Designing an antibody Fv against a 14.8 kDa protein of phage LZ1

A glutamate in a helical run of acidic residues marks this site, which also offers a loop phenylalanine and a helical isoleucine. The target is the uncharacterized 14.8 kDa protein of the frd-Gp32 intergenic region of Enterobacteria phage LZ1. All structures and binding outcomes here are computed predictions, not assay results.

Target: MEIGKKYELNPHRIKSFIDISSSNANMVGIIQENGGWFEVKSILSLDGFDYVTEIICANGEIYNDDGMGDDYFELSEEEFYCFREYKEPTSEEDKVEDKVYDVTKIHCIVDENNVDEIIELLRKTFKA

Starting Fv: VH: EVTLKESGPALVKPTQTLTLTCTFSGFSLSPGTRERGWIRQPPGKALEWLANIKWDDEKYYNPSLKNRLTISKDTSKNQVVLTMTNMDPVDTATYYCARMLKISVAVWGQGTMVTVSS VL: DIQMTQSPSSLSASVGDRVTITCLASEDFDRKVAWYQQKPGKAPKLLIYAASNLYSGVPSRFSGSGSGTDYTLTISSLQPEDFATYYCQQKDSNSWTFGGGTKVEIK

Folding the sequences together gives this model.
């Protein structure tokens, strides 16, 4: 990640990001509730690792590592693989794809082999 | 550069409580760089994670040992303290203080050998 | 209950050999895996993080790969200084689990 560039969660890796740390669900909420992408404003480097310590969300809201509770935002370099560079839609059909990142709906096939996993996914995705 | 130094007793008797202190040196820290943990290694055996403490005082313990472990920090002294109750000879190990990342362990202390015997 | 099965437990190889060590996870960790080198009497050192990312200062002969439940550490051309025990490690939510280790001996 680079200062001044825009990023979004890779929709295929949202579960993986949440499973890295229980607090990451709060950061998913920050991103998705504030326009679905962010611009990197600050990076700290320590011991060969980068940390995103301040962002500006798509709607202009600022989150950083001084935030309290649910307002805390910090990404470690180990988590960067869960994100991808955000590109502005150039047409209306591109904007339809953005709803894949907004976790307001889940469409899945449920059977006896995956029901417990689906219940846990729903709890993590829509809780609080 | 962050460095870590463990201190505590080299010998503990069975049933006693072990207290280990980790002192860090380095830069003033953002919250994500202040996660610390303890990992142990019995002689000739694999590594075993014990506990973590985060900047906001959230604590996580190895479930198999959590009834015996307490982790705490003193941010004014750059210290993290591990307490392990009811020590047994099987707890004989090298104990490492570490800087924990989200997935991996970035920096390890040199370790301190703790022997539990009568 | 999450487990990491590391294989082989030991191996012997000659300088210049390609060495492969595997780690089998009981669940899909989606690259939440790291690899460490430990020499006798020393603390472990991070080699690979997030399954395939080379840690700063680690020689390029080390590489990590894998996905899902199967992860691999490869040394493309074994050097005398690579005599060590290697550990894989996974992270799940709030737990850290290490593999049993692989001792690499130079012939």
């Amino acid at each position: 990640m680079e200062i001044g560039k825009k990023y979004e969660l890779n929709p295929h890796r949202i579960k993986s990001f949440i499973d890295i740390s229980s607090s990451n669900a709060n950061m998913v909420g920050i991103i998705q509730e504030n326009g679905g992408w962010f611009e990197v404003k600050s990076i700290l480097s320590l011991d060969g690792f980068d940390y995103v310590t301040e962002i500006i969300c798509a709607n202009g809201e600022i989150y950083n590592d001084d935030g309290m509770g649910d307002d805390y935002f910090e990404l470690s370099e180990e988590e960067f693989y869960c994100f991808r560079e955000y590109k502005e839609p150039t047409s209306e059909e591109d904007k339809v794809e953005d709803k894949v990142y907004d976790v307001t709906k889940i469409h899945c096939i449920v059977d006896e082999n995956n029901v417990d996993e689906i219940i846990e996914l729903l709890r993590k995705t829509f809780k609080a | 550069e962050v460095t870590l130094k463990e201190s505590g007793p080299a010998l503990v008797k069975p049933t006693q409580t072990l207290t280990l202190t980790c002192t860090f040196s380095g830069f003033s820290l953002s919250p994500g760089t202040r996660e610390r943990g303890w990992i142990r290694q019995p002689p000739g055996k694999a590594l075993e994670w014990l506990a973590n403490i985060k900047w906001d005082d959230e604590k996580y313990y190895n479930p198999s040992l959590k009834n015996r472990l307490t982790i705490s920090k003193d941010t004014s002294k750059n210290q993290v303290v591990l307490t392990m109750t009811n020590m047994d000879p099987v707890d004989t190990a090298t104990y490492y203080c570490a800087r924990m990342l989200k997935i991996s362990v970035a920096v390890w202390g040199q370790g301190t050998m703790v022997t539990v015997s009568s | 209950d999450i487990q990491m099965t590391q294989s082989p437990s030991s191996l012997s190889a000659s300088v210049g050999d390609r060495v492969t060590i595997t780690c089998l996870a009981s669940e899909d960790f989606d690259r939440k895996v790291a690899w460490y080198q430990q020499k006798p009497g020393k603390a472990p050192k991070l080699l690979i993080y997030a399954a395939s990312n080379l840690y700063s200062g680690v020689p390029s002969r080390f590489s990590g790969s894998g996905s899902g439940t199967d992860y691999t550490l490869t040394i493309s051309s074994l050097q005398p200084e690579d005599f060590a025990t290697y550990y894989c490690q996974q992270k799940d939510s709030n737990s850290w689990t290490f593999g049993g280790g692989t001792k690499v001996e130079i012939k």

Numbering is sequential along each chain, not by an antibody scheme. Binder residues are labelled heavy or light, and unlabelled ones are the target's. Initially, heavy CDR-H3 hydrogen bonds to that glutamate, Glu78, while heavy CDR-H1 lies by Tyr72 and Glu74. The light chain meets Arg13, the helix bearing Ile20, and Phe49.

Heavy T33S + heavy I103N + light S93D is predicted to weaken binding greatly, so the starting design remains the incumbent. No reliable pose emerges. Heavy Ile103 had rested against Ile20, and light Ser93 had bonded to the Asp19 backbone, so lost hydrophobic contact and acid repulsion are plausible causes.

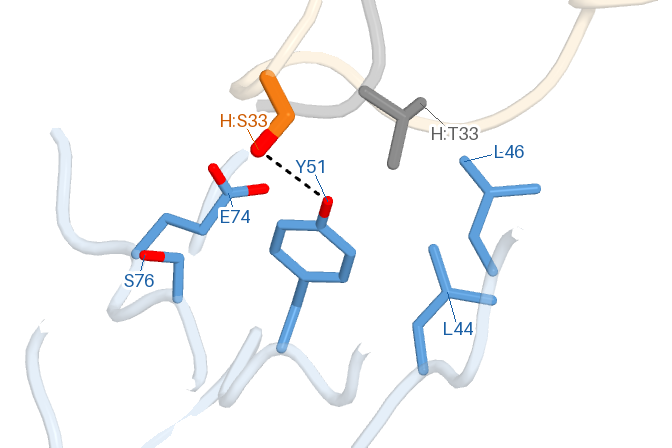
Heavy T33S near Leu46, Tyr51 and Glu74, with the old side chain gray, the new one orange and target residues blue. In every panel, a dashed line is a polar contact in that particular model; the text follows the consensus of the predictions, so the two can differ.

Heavy K102H + light D30T is far inferior by the score and is dropped. The complex cannot be placed with confidence. Both substitutions remove salt-bridging side chains, heavy Lys102 to Glu79 and light Asp30 to Arg13, and either loss could be responsible.

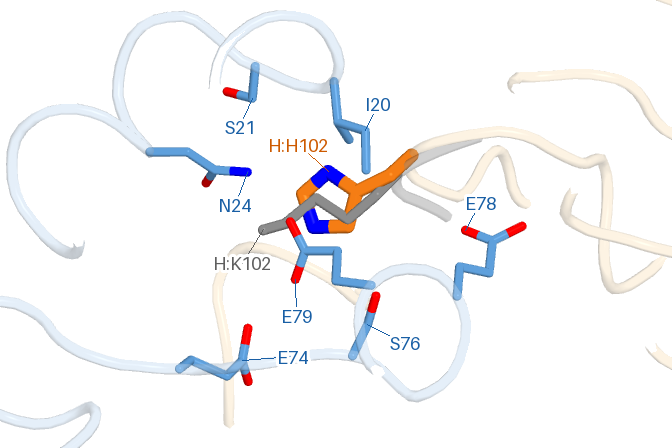
Heavy K102H beside Ser76, Glu78 and Glu79.

With heavy P31T + light R31Y, the modelled interaction gets slightly stronger, and this becomes the incumbent. Light Arg31 had put a positive charge beside Arg13; tyrosine instead lies against both Arg13 and Tyr81. Heavy Thr31 gives up the proline's contacts with Asp65 and Tyr72 as its loop rearranges its hydrogen bonds. Relief of repulsion is a likely contributor, though it is not isolated.

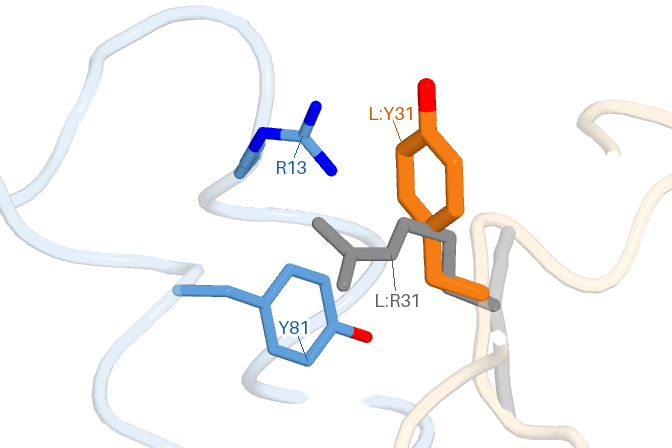
Light R31Y with Arg13 and Tyr81.

Light Y55M + light N94Y is predicted to be damaging and is not kept. Methionine still touches Phe49 but loses the tyrosine's contact with Gly48 and its hydrogen bond to the Asp47 backbone. Light Tyr94 finds no lasting partner to compensate.

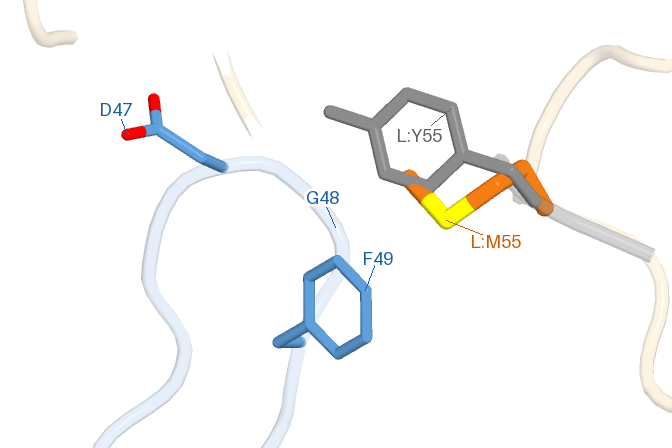
Light Y55M beside Asp47, Gly48 and Phe49.

Heavy L101G + heavy A106D is slightly superior by the score and is carried forward. Glycine gives up the leucine's packing with Phe49 and Glu78, while aspartate touches Phe49 as alanine did. Heavy Lys102 settles against Glu78, perhaps because the loop is freer, but the contacts do not clearly explain the gain.

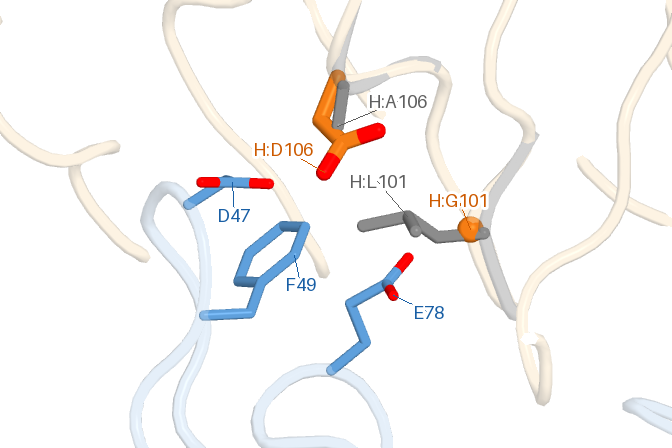
Heavy L101G + heavy A106D near Asp47, Phe49 and Glu78, with the old binder laid onto the new pose.

Heavy R99H + heavy G101E + light S56N is predicted to be tolerated, without displacing the incumbent. Heavy Glu101 hydrogen bonds to Tyr51 and Ser76 but brings its charge close to Glu78, and these effects may cancel. The other two positions make little contact before or after.

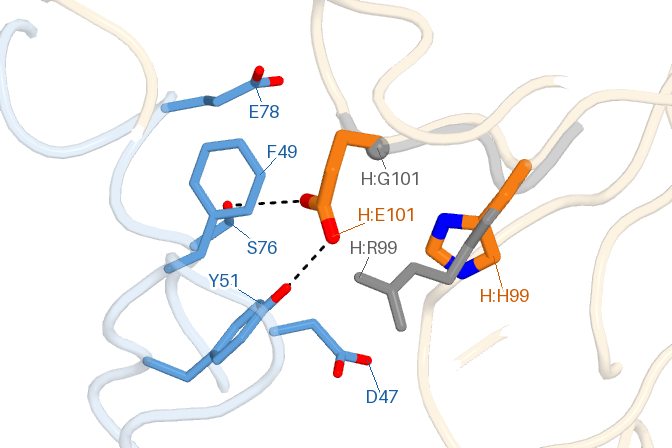
Heavy G101E + heavy R99H among Asp47, Tyr51, Ser76 and Glu78.

Heavy K102Y + light Y31L is predicted to weaken binding and is set aside. Heavy Tyr102 keeps the backbone bond to Glu78 and reaches Ile20 and Glu74, but cannot form the Glu79 salt bridge. Light Leu31 retains Tyr81 and loses Arg13. The added contacts apparently do not repay these losses.

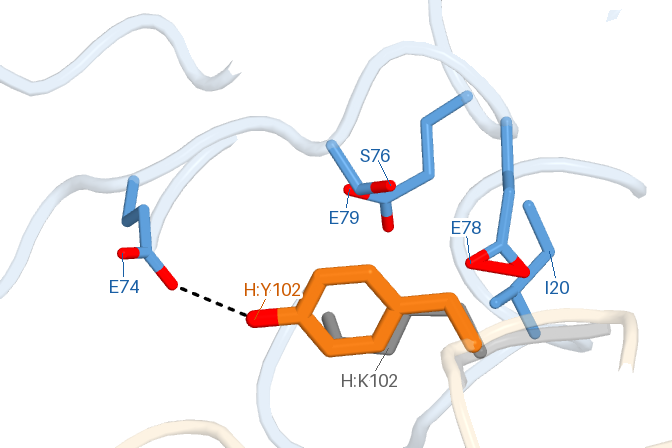
Heavy K102Y near Ile20, Glu74 and Glu79, with the old binder superposed on the new pose.

With heavy F27Y + light K32H, the modelled interaction gets much weaker, and the incumbent stands. Heavy position 27 has no stable contact either way. Light His32 adds Ser16 and Asp19 to the Ile20 contact, but backbone bonds from light Asp30 to Tyr81 and light Ser93 to Asp19 disappear. The ring may unsettle its neighbours, though that hardly explains so large a drop.

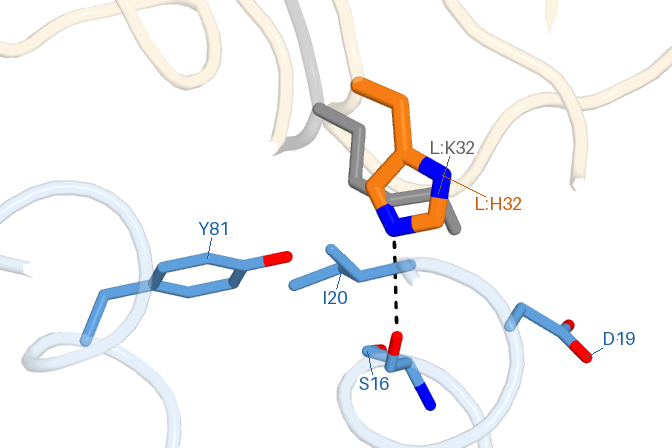
Light K32H beside Ser16, Asp19 and Ile20.

Light Y55H + light S93N is inferior by the score and is discarded. Light Asn93 keeps the Asp19 bond and adds one to the Ser22 backbone, while light His55 retains Phe49 but loses Gly48. Methionine lost that contact too, suggesting that tyrosine fits this loop better.

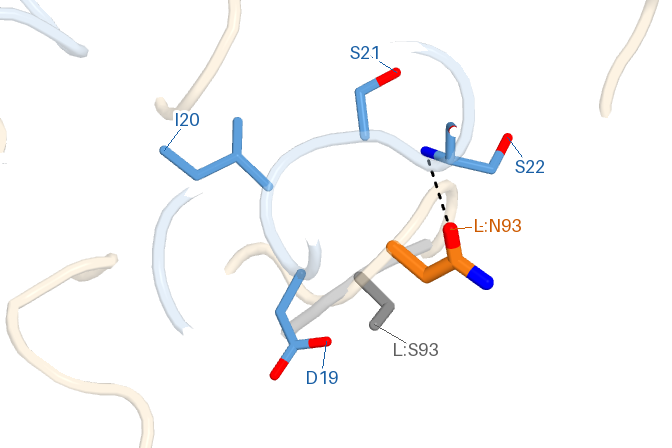
Light S93N alongside Asp19, Ser21 and Ser22.

Heavy T33S + heavy G101H + heavy I103L is predicted to be damaging and is not adopted. Serine bonds to Glu74, histidine bonds to Tyr51, and leucine preserves the isoleucine's contacts. The cost may lie elsewhere: heavy Asp106 leaves Phe49, and light Tyr49 loses its hydrogen bond to Glu77.

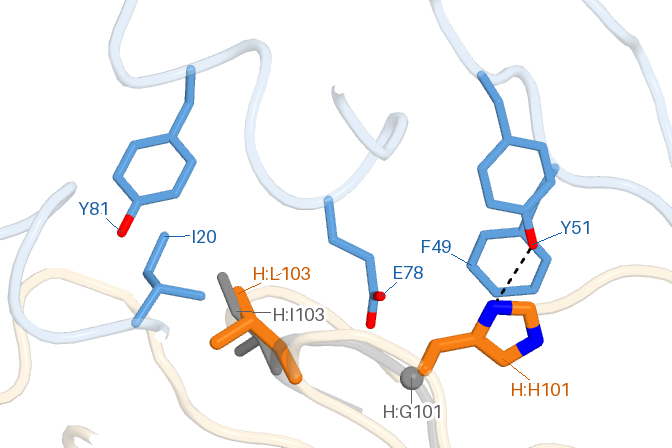
Heavy I103L + heavy G101H with Ile20, Phe49, Tyr51 and Glu78.

Heavy K102N + light D30I + light Y31V is far inferior by the score and goes no further. There is no trustworthy pose to inspect. The variant removes the charged partners of both Glu79 and Arg13, along with the ring against Tyr81, so the blame cannot be apportioned.

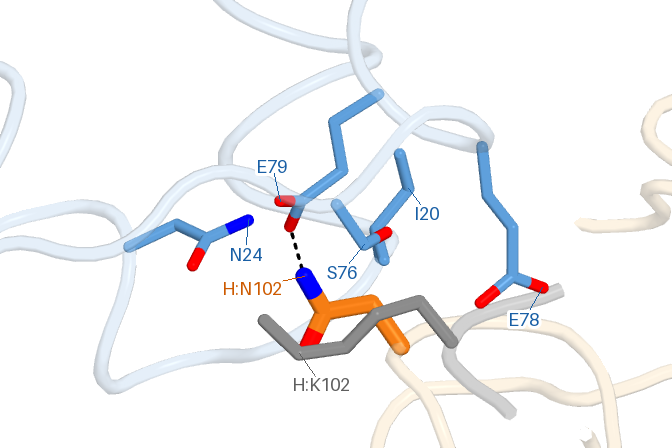
Heavy K102N near Ser76, Glu78 and Glu79.

Heavy K102N + light Y49M is predicted to weaken binding severely and is rejected. Again the pose is uncertain, even with light Asp30 intact. Losing the lysine is the common thread, although removing light Tyr49 also takes a ring away from Phe49 and a hydrogen bond from Glu77.

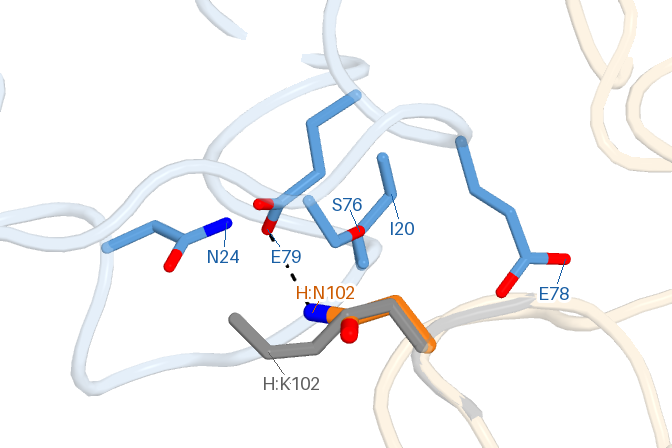
Heavy K102N with Ile20, Asn24, Glu78 and Glu79.

Heavy G101S + heavy D106L + light K32I leaves the modelled interaction about unchanged, and the incumbent stays. Serine bonds to Tyr51 and Glu78, leucine keeps the Phe49 contact, and isoleucine touches Asp19 as well as Ile20. Loss of the backbone bond between light Ser93 and Asp19 may offset these additions.

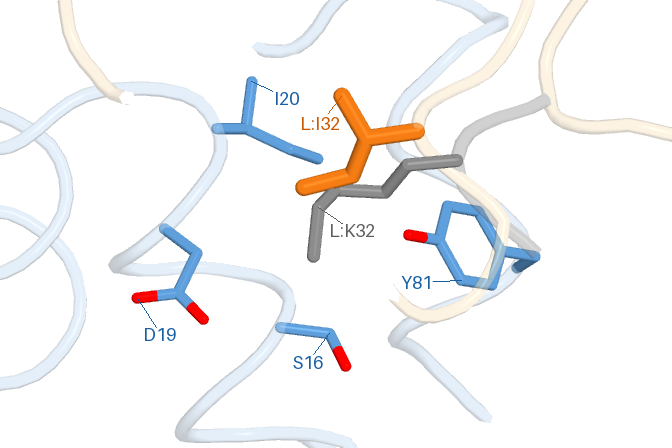
Light K32I next to Asp19 and Ile20.

Under heavy F27L + heavy R34G, the modelled interaction gets weaker, so neither is kept. Heavy Leu27 reaches Leu46, but glycine forfeits the arginine's salt bridge to Glu74 and its packing and hydrogen bond with Tyr51. Emptying that position is the likelier cost.

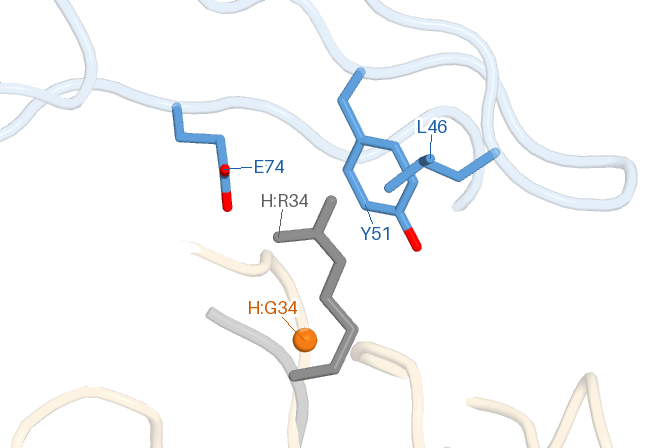
Heavy R34G near Leu46, Tyr51 and Glu74.

Heavy K102A + heavy I103K is predicted to be highly damaging and is dropped. No dependable pose results. Moving the positive charge along by one residue removes the original partner of Glu79 and puts a charge where isoleucine met hydrophobic Ile20; both are probably unfavorable.

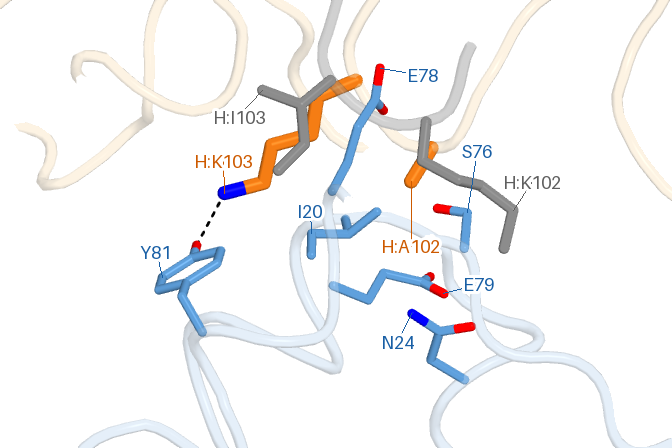
Heavy K102A + heavy I103K among Ile20, Glu78 and Glu79.

Heavy R34Y + light S93Y is predicted to be slightly advantageous and becomes the incumbent. Heavy Tyr34 gives up the Glu74 salt bridge but, unlike glycine, lies against Phe49 and Tyr51 and bonds to the Phe49 backbone. Light Tyr93 keeps the Asp19 backbone bond and adds contact with Ser22. Aromatic packing may help at either place.

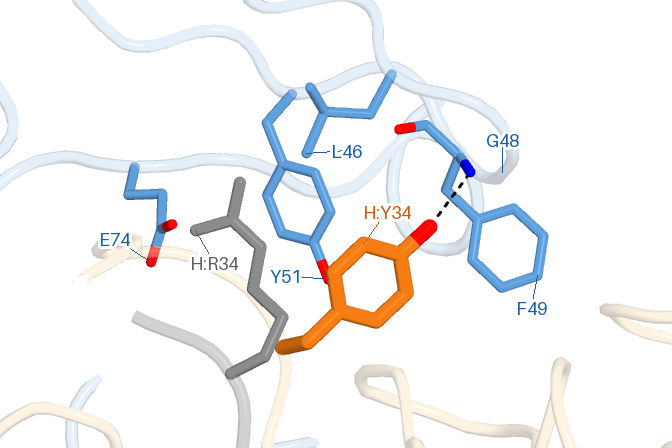
Heavy R34Y with Phe49, Tyr51 and Glu74.

Light Y49K + light N94T is inferior by the score and is not retained. Lysine forms a salt bridge with Glu77 and bonds to the Gly48 backbone, but loses the tyrosine's contact with Glu78, while heavy Tyr34 shifts off Phe49. Light Thr94 makes no stable contact. Charge pairing seems a poor substitute for the ring here.

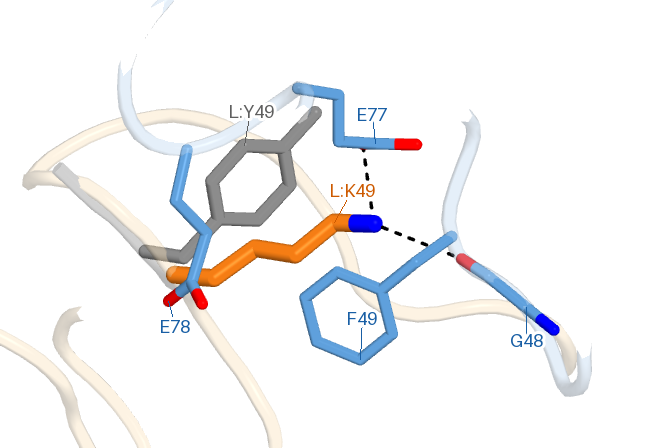
Light Y49K beside Gly48, Phe49, Glu77 and Glu78.

Heavy S28P + heavy G32K + heavy I103L is predicted to strengthen binding slightly and is carried forward. Where glycine only grazed Tyr72 and Glu74, heavy Lys32 forms a salt bridge with Asp66. Heavy Leu103 preserves the Ile20 and Glu78 contacts, and heavy position 28 still has no steady partner. The new charge pair is the most visible explanation, though untested alone.

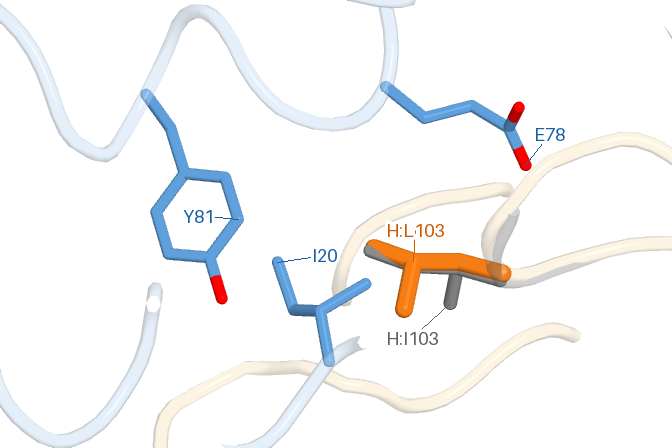
Heavy I103L with Ile20, Glu78 and Tyr81.

This incumbent is the best design overall, carrying heavy S28P + P31T + G32K + R34Y + L101G + I103L + A106D and light R31Y + S93Y. Its slight gains add up to a design far superior to the start by the score, with a moderately confident predicted interface.

Final Fv: VH: EVTLKESGPALVKPTQTLTLTCTFSGFPLSTKTYERGWIRQPPGKALEWLANIKWDDEKYYNPSLKNRLTISKDTSKNQVVLTMTNMDPVDTATYYCARMGKLSVDVWGQGTMVTVSS VL: DIQMTQSPSSLSASVGDRVTITCLASEDFDYKVAWYQQKPGKAPKLLIYAASNLYSGVPSRFSGSGSGTDYTLTISSLQPEDFATYYCQQKDYNSWTFGGGTKVEIK

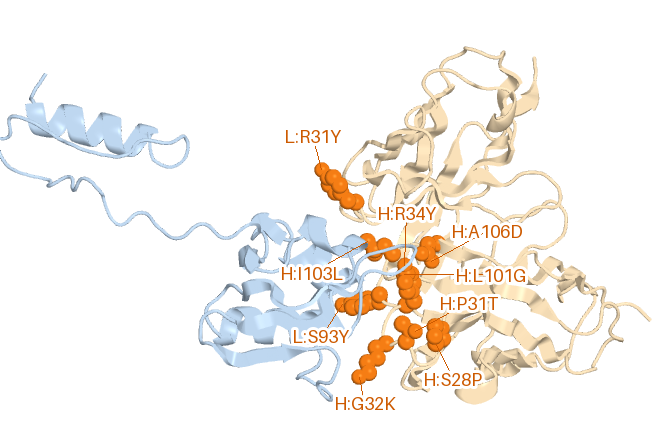
The whole final complex, target pale blue and binder pale orange, with side chains that differ from the start as orange spheres.

The predictions favor a binder that holds Glu78 through the backbone of heavy residues 102 to 104, with lysine at heavy 102 for Glu79 and isoleucine or leucine at heavy 103 for Ile20. Around Arg13 they favor light Asp30 with an uncharged aromatic at light 31. Tyrosines at heavy 34, light 49 and light 55 suit Phe49, while heavy Lys32 reaches Asp66 and light Tyr93 covers Ser22 without losing the Asp19 backbone bond. Heavy 101 and 106 appear more permissive.

They disfavor replacing heavy Lys102, making heavy 103 polar, emptying heavy 34, or removing the light-chain rings beside Phe49, and extra hydrogen bonds alone are no guarantee of improvement. Because substitutions always come in groups, each of these preferences remains an inference.